Target, a ribosome-associated protein from Planctomycetia: MSDADRQEIHLDVGDRPINLIQVLKRAGCVLSGGEAKNLVAEGLVLVNGEPESRKRRQMARGDVVDLDVEDGPRIILD

Starting antibody Fv: VH: EVQLVQSGAEVKKPGSSVKVSCKASGGIFGDYTISWVRQAPGQGLEWMGVIIIEYNATNYAQKFQGRVTITADESTSTAYMELSSLRSEDTAVYYCARALYGKYWFDYWGQGTLVTVSS VL: NFMLTQPHSVSESPGKTVTISCTRSSGNIGSTYVQWYQQRPGSAPTTVIYENNKRPSGVPDRFSGSIDSSSNSASLTISGLKTEDEADYYCQSVVKPSSYWVFGGGTKLTVL

Structure prediction before any mutation:
């Protein structure tokens, strides 16, 4: 990782269920659900360090999502 | 009718901050993104960042990361852009521009706000 | 991330046709939509082409847009030039997946 100050986005997920596509959209790193789905399908979205292929993976408080692209953020679910 | 009405021109000293407003009318405010685009005298258009209104989520151009803050108030249908640590090269006209969420083109632009940074 | 490069200026006579190019520095021009904006002096930009080749309501059909994958470029073509077309023109696209809006440097069109 060339930048130790990688952007971190803290997402307050509350008590409602949230899936991976919704996390990507709410973090502001994609401009459409289709863009988010393509990232997941291409293996560019890491959930807790592992590539995730399930677009509707249920997410929970404590999960960490990394976007494996140039200048990609880290999203921390609080 | 759709309008984006921006706050008036400002004169600022180096090192200070400026906050420009953009009041949207027409449509459902939460369906849109609002971007801020600036234009220095005699120069081209430069995208600064966007707010996705529904999620209150922002994405900033790398050049402005750390100096720009974009916010929105749904109750007043108003977006704001604040730029800190101003320098003379920040002298520009600042535009807000609207896009429907999921689209990549701006359908309406504000009239522009001139910010002059001088000692 | 990529840059969009436009000629600094172009000129042509009334009634003629002009084409303004917009060349993408890396990646495929066709991977994202290209928009074109017109800006007259002292005014905010307005959209003349969106999603490569579509016109908003009110834009005359003498404005057209196209994509050329072989040169990795987009083009704005204005036929039947009128003096009112004298303006600055900007192409714009989006860097994916980072979702950054990118503008070309702009082209000043002079109608002689």
């Amino acid at each position: 990782m060339s930048d130790a100050d990688r952007q971190e986005i803290h997402l307050d997920v509350g008590d409602r269920p949230i899936n991976l596509i919704q996390v990507l959209k709410r973090a502001g790193c994609v401009l459409s659900g289709g863009e988010a789905k393509n990232l997941v399908a291409e293996g560019l979205v890491l959930v807790n360090g592992e590539p995730e292929s399930r677009k509707r993976r249920q997410m929970a408080r404590g999960d960490v999502v990394d976007l494996d692209v140039e200048d990609g953020p880290r999203i921390i679910l609080d | 009718e759709v309008q984006l009405v921006q706050s008036g021109a400002e004169v600022k000293k180096p090192g200070s901050s400026v906050k420009v407003s953009c009041k949207a009318s027409g449509g459902i405010f939460g369906d849109y993104t609002i971007s801020w685009v600036r234009q220095a005298p005699g120069q081209g258009l430069e995208w600064m960042g966007v707010i996705i209104i529904e999620y209150n989520a922002t994405n900033y151009a790398q050049k402005f990361q750390g100096r720009v803050t974009i916010t929105a108030d749904e109750s007043t249908s108003t977006a704001y852009m604040e730029l800190s640590s101003l320098r003379s090269e920040d002298t520009a006209v600042y535009y807000c521009a609207r896009a429907l969420y999921g689209k990549y083109w701006f359908d309406y632009w504000g009239q522009g706000t001139l910010v002059t940074v001088s000692s | 991330n990529f840059m969009l490069t436009q000629p600094h200026s172009v000129s042509e006579s009334p009634g003629k046709t002009v084409t303004i190019s917009c060349t993408r520095s890396s990646g495929n021009i066709g991977s994202t939509y290209v928009q074109w904006y017109q800006q007259r002096p002292g005014s905010a930009p307005t959209t003349v082409i969106y999603e490569n080749n579509k016109r908003p309501s009110g834009v005359p059909d003498r404005f057209s847009g196209s994509i050329d994958s072989s040169s990795n470029s987009a083009s704005l073509t204005i036929s039947g030039l009128k003096t009112e077309d004298e303006a600055d023109y900007y192409c714009q696209s989006v860097v994916k997946p980072s979702s950054y809006w990118v503008f070309g440097g702009g082209t000043k069109l002079t109608v002689l």

Binder residues carry HC for heavy chain or LC for light chain, and unprefixed residues belong to the target. Numbering is sequential along each chain.

The site centres on a target loop running from G28 to S32, where several binder side chains gather around L31. Beside it, HC Y55 rests against helical K25 and R26, while the light chain reaches helical E35 and L39 and the loop at V69 and E70. All structures and outcomes here are computed predictions, untested by experiment. Each step makes one change to the incumbent, the best design so far.

## Step 1: LC P97W

Would LC P97W bind less well than the starting design?

Prediction: Yes, less well. This CDR-L3 proline sits against L39 and V69. With tryptophan, no reliable binding pose emerges, perhaps because the double ring fits poorly there.

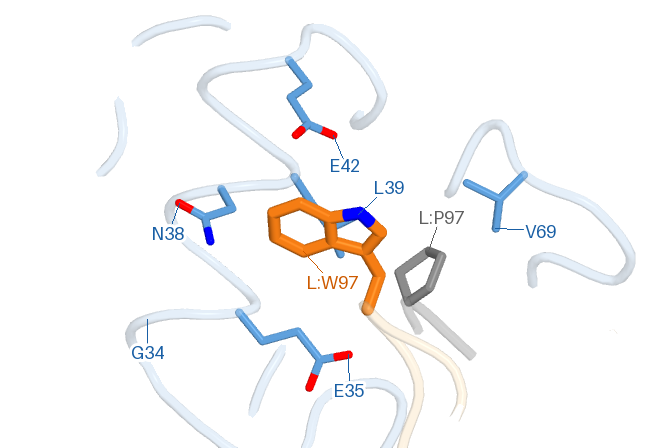
LC P97W overlaid on the earlier pose, with the old side chain gray, the new one orange and target residues, including L39 and V69, blue. The close-ups each come from a single predicted structure, whose polar contacts are dashed; the discussion ignores those that don't recur across predictions.

## Step 2: HC G102I

We need a binder at least as good as the incumbent. Does HC G102I clear that bar?

Prediction: No, it falls short. This CDR-H3 glycine forms a backbone-to-backbone hydrogen bond with L31. Isoleucine leaves the pose uncertain, and its branched side chain may obstruct that close approach.

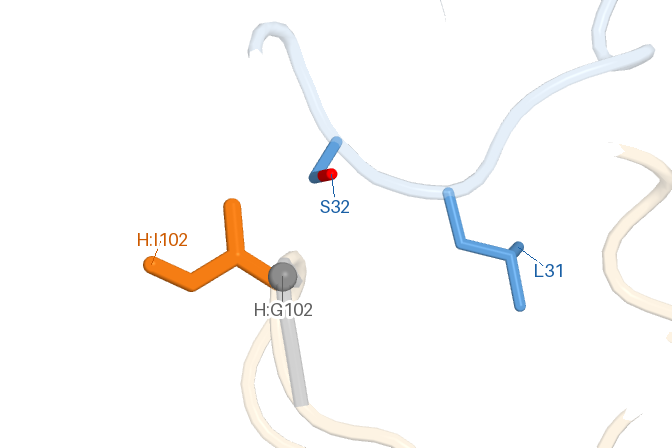
HC G102I overlaid on the earlier pose, beside L31 and S32.

## Step 3: LC P97Y

Is LC P97Y deleterious to binding?

Prediction: No, it is advantageous, and joins the incumbent. Where proline meets L39 and V69, tyrosine lies against E35, N38, L39, E42 and L44 and hydrogen-bonds to E42. A ring with a polar tip plausibly suits this mix of leucines and polar residues. Elsewhere, LC S99 gains a hydrogen bond to the G28 backbone, while LC K96 loses its packing against E35.

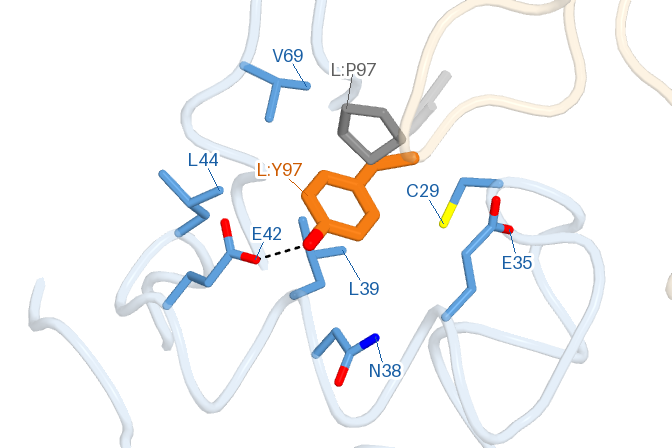
LC P97Y among E35, N38, L39, E42 and L44.

## Step 4: HC Y101W

Does HC Y101W gain or lose affinity?

Prediction: It loses a great deal. This CDR-H3 tyrosine leans on L31 and S32. The tryptophan variant cannot be placed with confidence, suggesting that the larger ring suits the loop poorly.

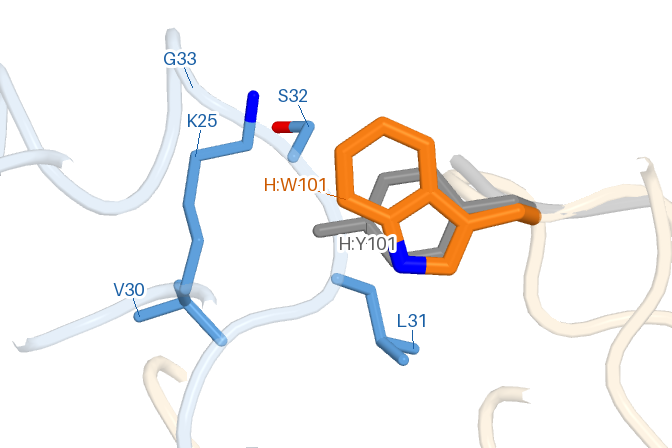
HC Y101W overlaid on the earlier pose, near K25, L31 and S32.

## Step 5: LC S99F

Would LC S99F bind less well than the incumbent?

Prediction: Yes, far less well. This CDR-L3 serine hydrogen-bonds to the G28 backbone and touches L31. Phenylalanine gives no dependable pose, probably because it removes the hydroxyl and crowds the loop.

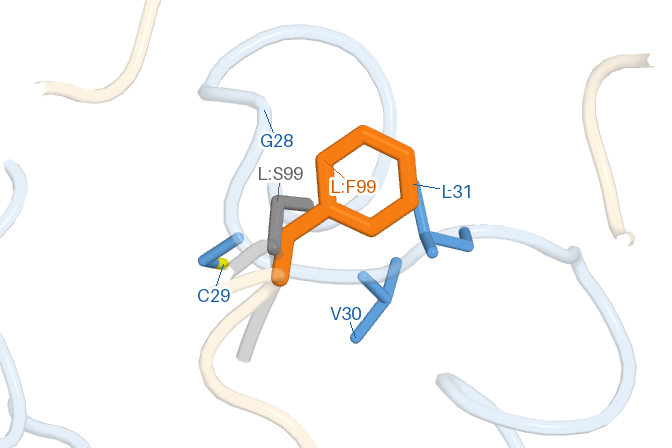
LC S99F overlaid on the earlier pose, beside G28 through L31.

## Step 6: LC Y97M

Does LC Y97M at least match the incumbent?

Prediction: No, it falls far short. The pose becomes uncertain. Methionine is flexible and nonpolar, and apparently cannot replace a flat ring that spans E35 to L44 and bonds to E42.

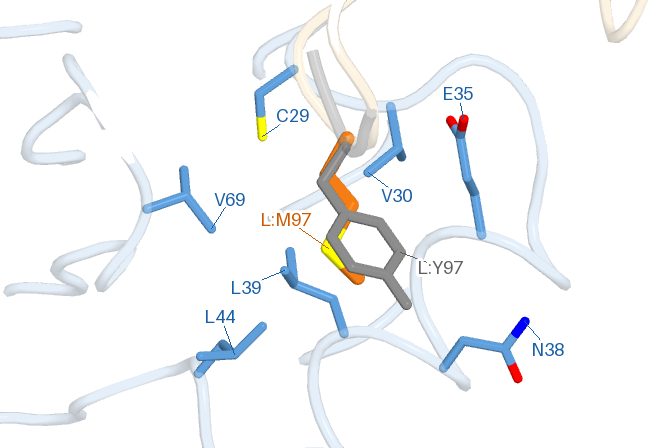
LC Y97M overlaid on the earlier pose, near E35, L39 and L44.

## Step 7: LC S98D

Does LC S98D harm binding?

Prediction: Yes, severely. This CDR-L3 serine only grazes C29, yet aspartate yields no trustworthy pose. The contacts do not explain this, though repulsion from nearby E70 is possible.

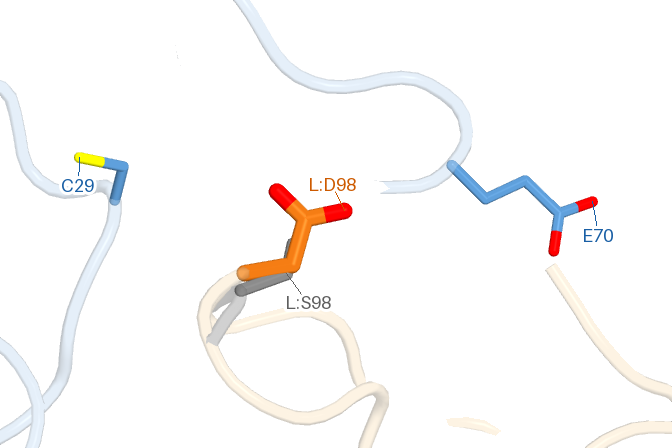
LC S98D overlaid on the earlier pose, near C29 and E70.

## Step 8: LC Y97F

Does affinity rise or fall with LC Y97F?

Prediction: It falls sharply. Phenylalanine keeps the ring and lacks only the hydroxyl that bonds to E42, yet the pose is no longer reliable. That points to the hydroxyl as a key part of tyrosine's advantage.

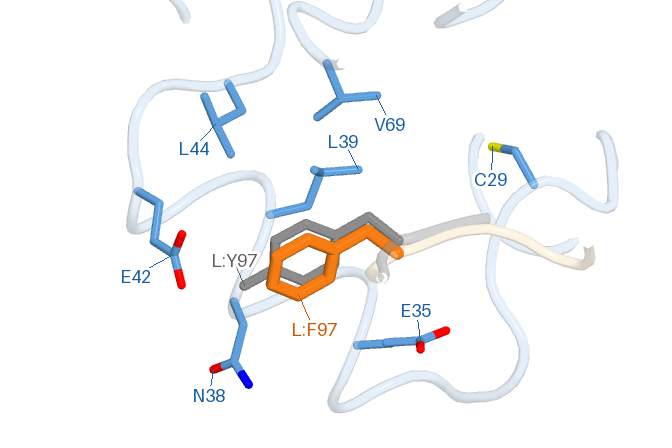
LC Y97F overlaid on the earlier pose, near N38, L39 and E42.

## Step 9: LC Y97H

Would LC Y97H bind less well than the incumbent?

Prediction: Yes, much less well. No convincing pose appears. Histidine is aromatic and can hydrogen-bond, but it may be too short to reach E42 as tyrosine does.

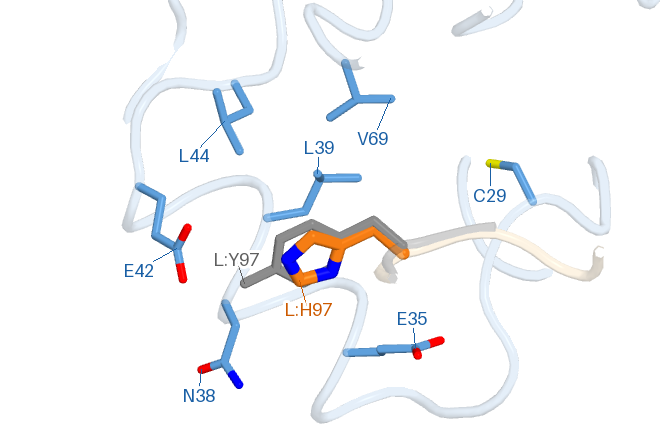
LC Y97H overlaid on the earlier pose, near L39, E42 and L44.

## Step 10: LC V95K

Is LC V95K at least as good as the incumbent?

Prediction: Yes, it surpasses and replaces it. This CDR-L3 valine has no steady target contact. Lysine lies along E70, hydrogen-bonds to its backbone and forms a salt bridge with D71, so length and positive charge appear to suit this acidic loop. Nearby, LC K96 gains a salt bridge to E42, LC Y97 reaches V69, and LC S99 bonds to the V30 backbone.

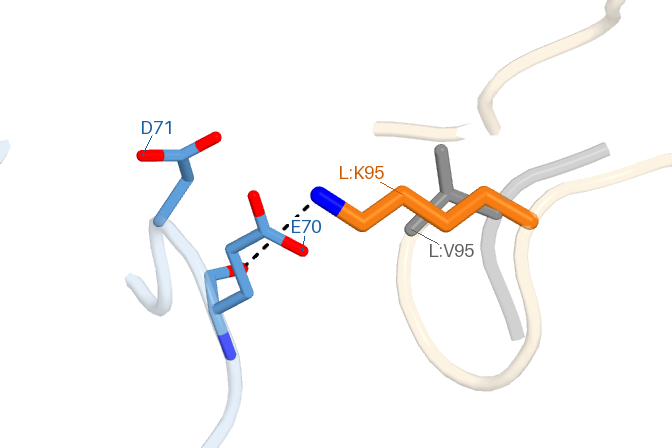
LC V95K beside E70 and D71.

## Step 11: HC N59Y

Is HC N59Y deleterious?

Prediction: Yes, strongly so. This CDR-H2 asparagine merely brushes Q7, but tyrosine leaves the binder without a reliable placement. So faint a contact does not explain the loss; the ring may lack room.

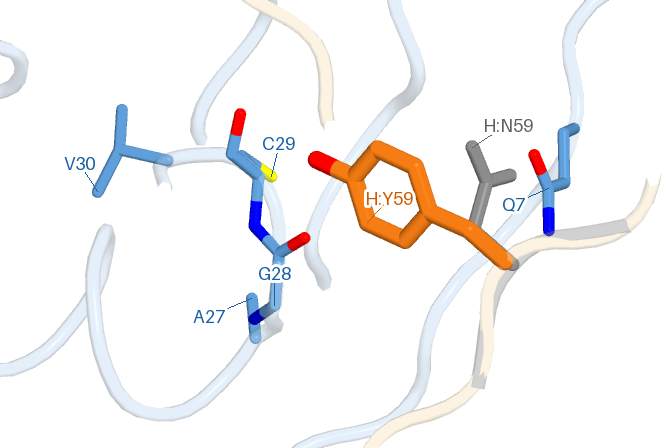
HC N59Y overlaid on the earlier pose, near Q7 and A27 through V30.

## Step 12: HC Y101F

Does HC Y101F gain or lose affinity?

Prediction: It loses heavily. Tyrosine rests against K25 and L31, whereas phenylalanine only skims K25, R26 and G28 in a shifted pose. CDR-H2 picks up L11, D12 and A27, but HC G102 loses its bond to L31, HC I52 leaves G28 and HC Y55 leaves K25. The hydroxyl seems to help position the binder, although it shows no target hydrogen bond in this incumbent.

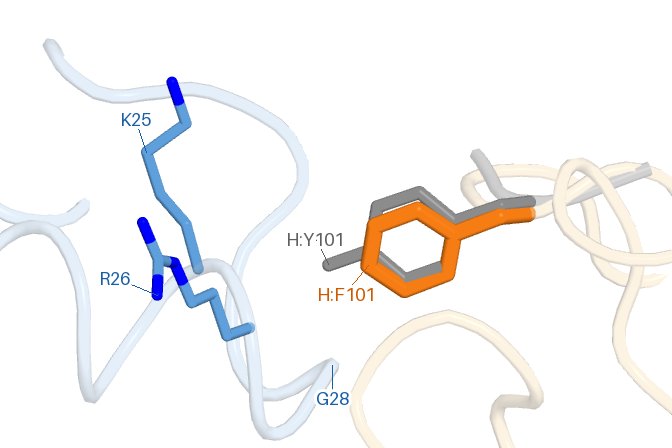
HC Y101F near K25, R26 and G28, with the old binder overlaid on the new pose.

## Step 13: LC S99T

Would LC S99T bind less well than the incumbent?

Prediction: No, it would bind better, and it is carried forward. Threonine keeps serine's bond to G28 and contact with L31, gives up the bond to V30, and adds packing against C29 and V30. HC Y101 now bonds to the V30 backbone, while LC K96 loses its salt bridge and LC S98 a backbone bond to C29. The extra methyl probably fills a small space while preserving the hydroxyl.

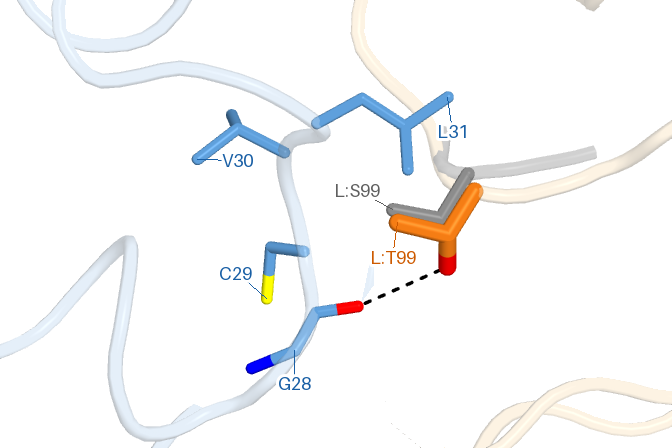
LC S99T beside G28, C29, V30 and L31.

## Step 14: LC K96L

Does LC K96L clear the bar set by the incumbent?

Prediction: Yes, it roughly matches it, so the incumbent stays. Lysine hardly meets E35, while leucine settles against it. Neighbouring LC K95 loses its hydrogen bond to E70 and salt bridge to D71, and these effects may cancel.

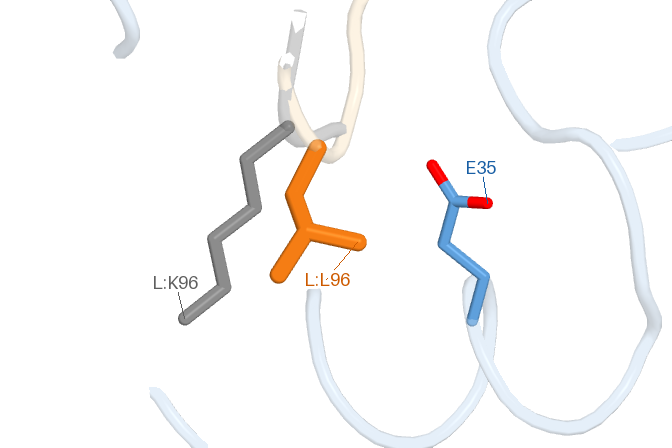
LC K96L beside E35.

## Step 15: LC K95S

Is LC K95S harmful to binding?

Prediction: Yes, very. Serine makes none of lysine's contacts with E70 and D71. HC Y101 also loses its bond to V30, and LC Y97 its backbone bond to E35. Like valine, serine is probably too short, though step 14 suggests that lysine's two polar bonds are not the whole explanation.

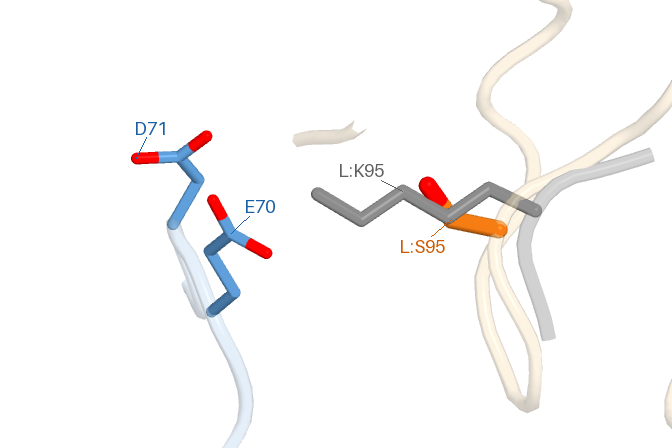
LC K95S beside E70 and D71.

## Step 16: LC T99Y

Does LC T99Y raise or lower affinity?

Prediction: It lowers it greatly. Threonine fits closely along G28 to L31, whereas tyrosine gives no credible pose. Taken with phenylalanine in step 5, this suggests that a ring is too large here, with or without a hydroxyl.

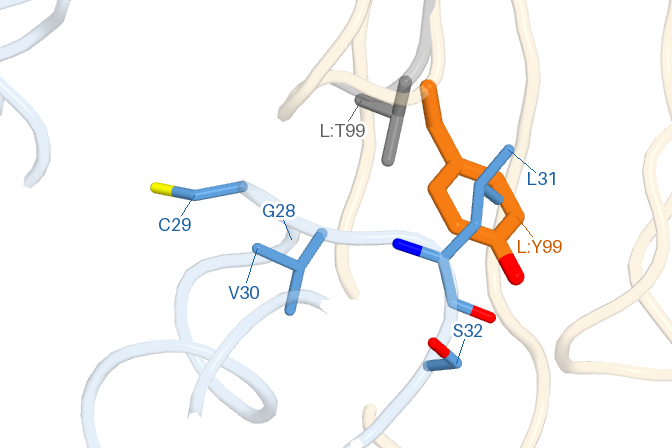
LC T99Y overlaid on the earlier pose, beside G28 through S32.

## Step 17: HC Y104R

Would HC Y104R bind less well than the incumbent?

Prediction: Yes, far less well. Arginine retains this CDR-H3 tyrosine's contact with L31 and adds a salt bridge to E35. However, LC W101 leaves L31, HC Y101 loses its bond to V30, and LC N1 its bond to E70. A new charge pair apparently cannot repay the disturbance around the central loop.

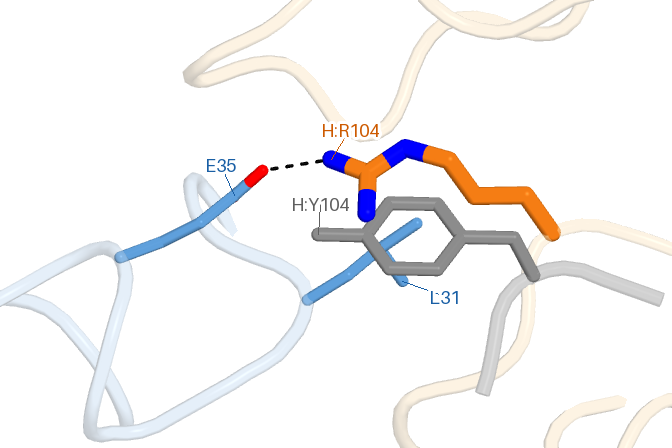
HC Y104R beside L31 and E35.

## Step 18: HC A57I

Does HC A57I do at least as well as the incumbent?

Prediction: No, it falls far short. This CDR-H2 alanine lightly touches R26, A27 and G28. Isoleucine makes the pose unreliable, perhaps because the gap admits only a small side chain.

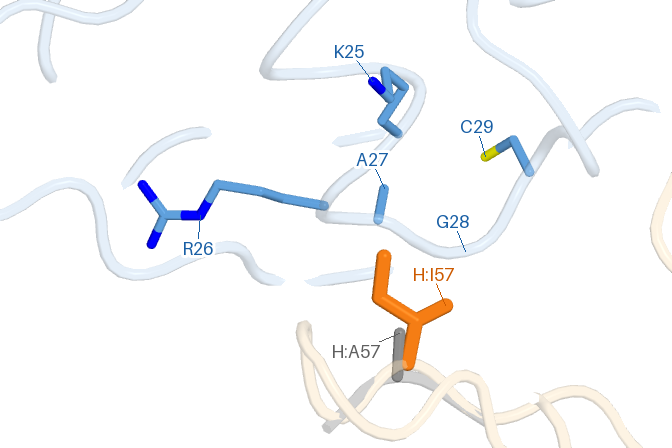
HC A57I overlaid on the earlier pose, near R26, A27 and G28.

## What this target wants

The best design carries LC V95K+Y at position 97+T at position 99, that is, LC V95K+P97Y+S99T. It has a confidently modelled interface and is predicted to bind far better than the start.

Its sequence: VH: EVQLVQSGAEVKKPGSSVKVSCKASGGIFGDYTISWVRQAPGQGLEWMGVIIIEYNATNYAQKFQGRVTITADESTSTAYMELSSLRSEDTAVYYCARALYGKYWFDYWGQGTLVTVSS VL: NFMLTQPHSVSESPGKTVTISCTRSSGNIGSTYVQWYQQRPGSAPTTVIYENNKRPSGVPDRFSGSIDSSSNSASLTISGLKTEDEADYYCQSVKKYSTYWVFGGGTKLTVL

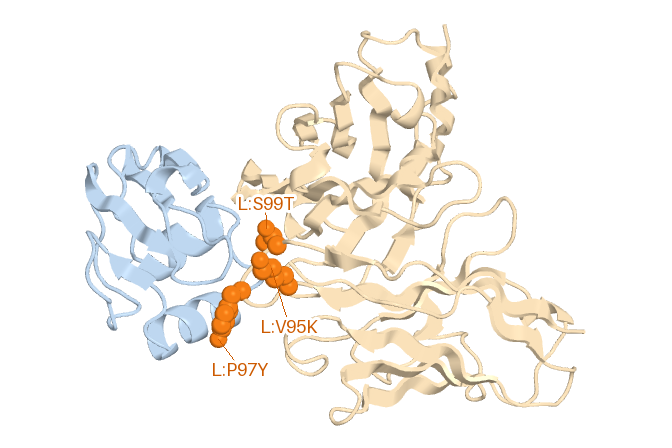
The final complex, with the target pale blue, the binder pale orange and the side chains of LC V95K+P97Y+S99T as orange spheres.

The predictions favor a binder that surrounds L31 and hydrogen-bonds to the backbone of its loop. That calls for tyrosines at HC 101 and HC 104, glycine at HC 102, and a small hydroxyl side chain at LC 99, with threonine ahead of serine. LC V94 and LC W101 also meet L31, while HC I52 covers G28 and HC Y55 covers K25 and R26, though none of these is varied here.

Beyond that loop, they favor tyrosine at LC 97, with its ring against the L39 patch and its hydroxyl toward E42, and a long, positive lysine at LC 95 facing E70 and D71. LC 96 accepts lysine or leucine.

They disfavor added bulk at HC 57, HC 59 and HC 102, rings at LC 99, aspartate at LC 98, short side chains at LC 95 and arginine at HC 104. At LC 97 and HC 101, even exchanging tyrosine for phenylalanine is predicted to cost a great deal.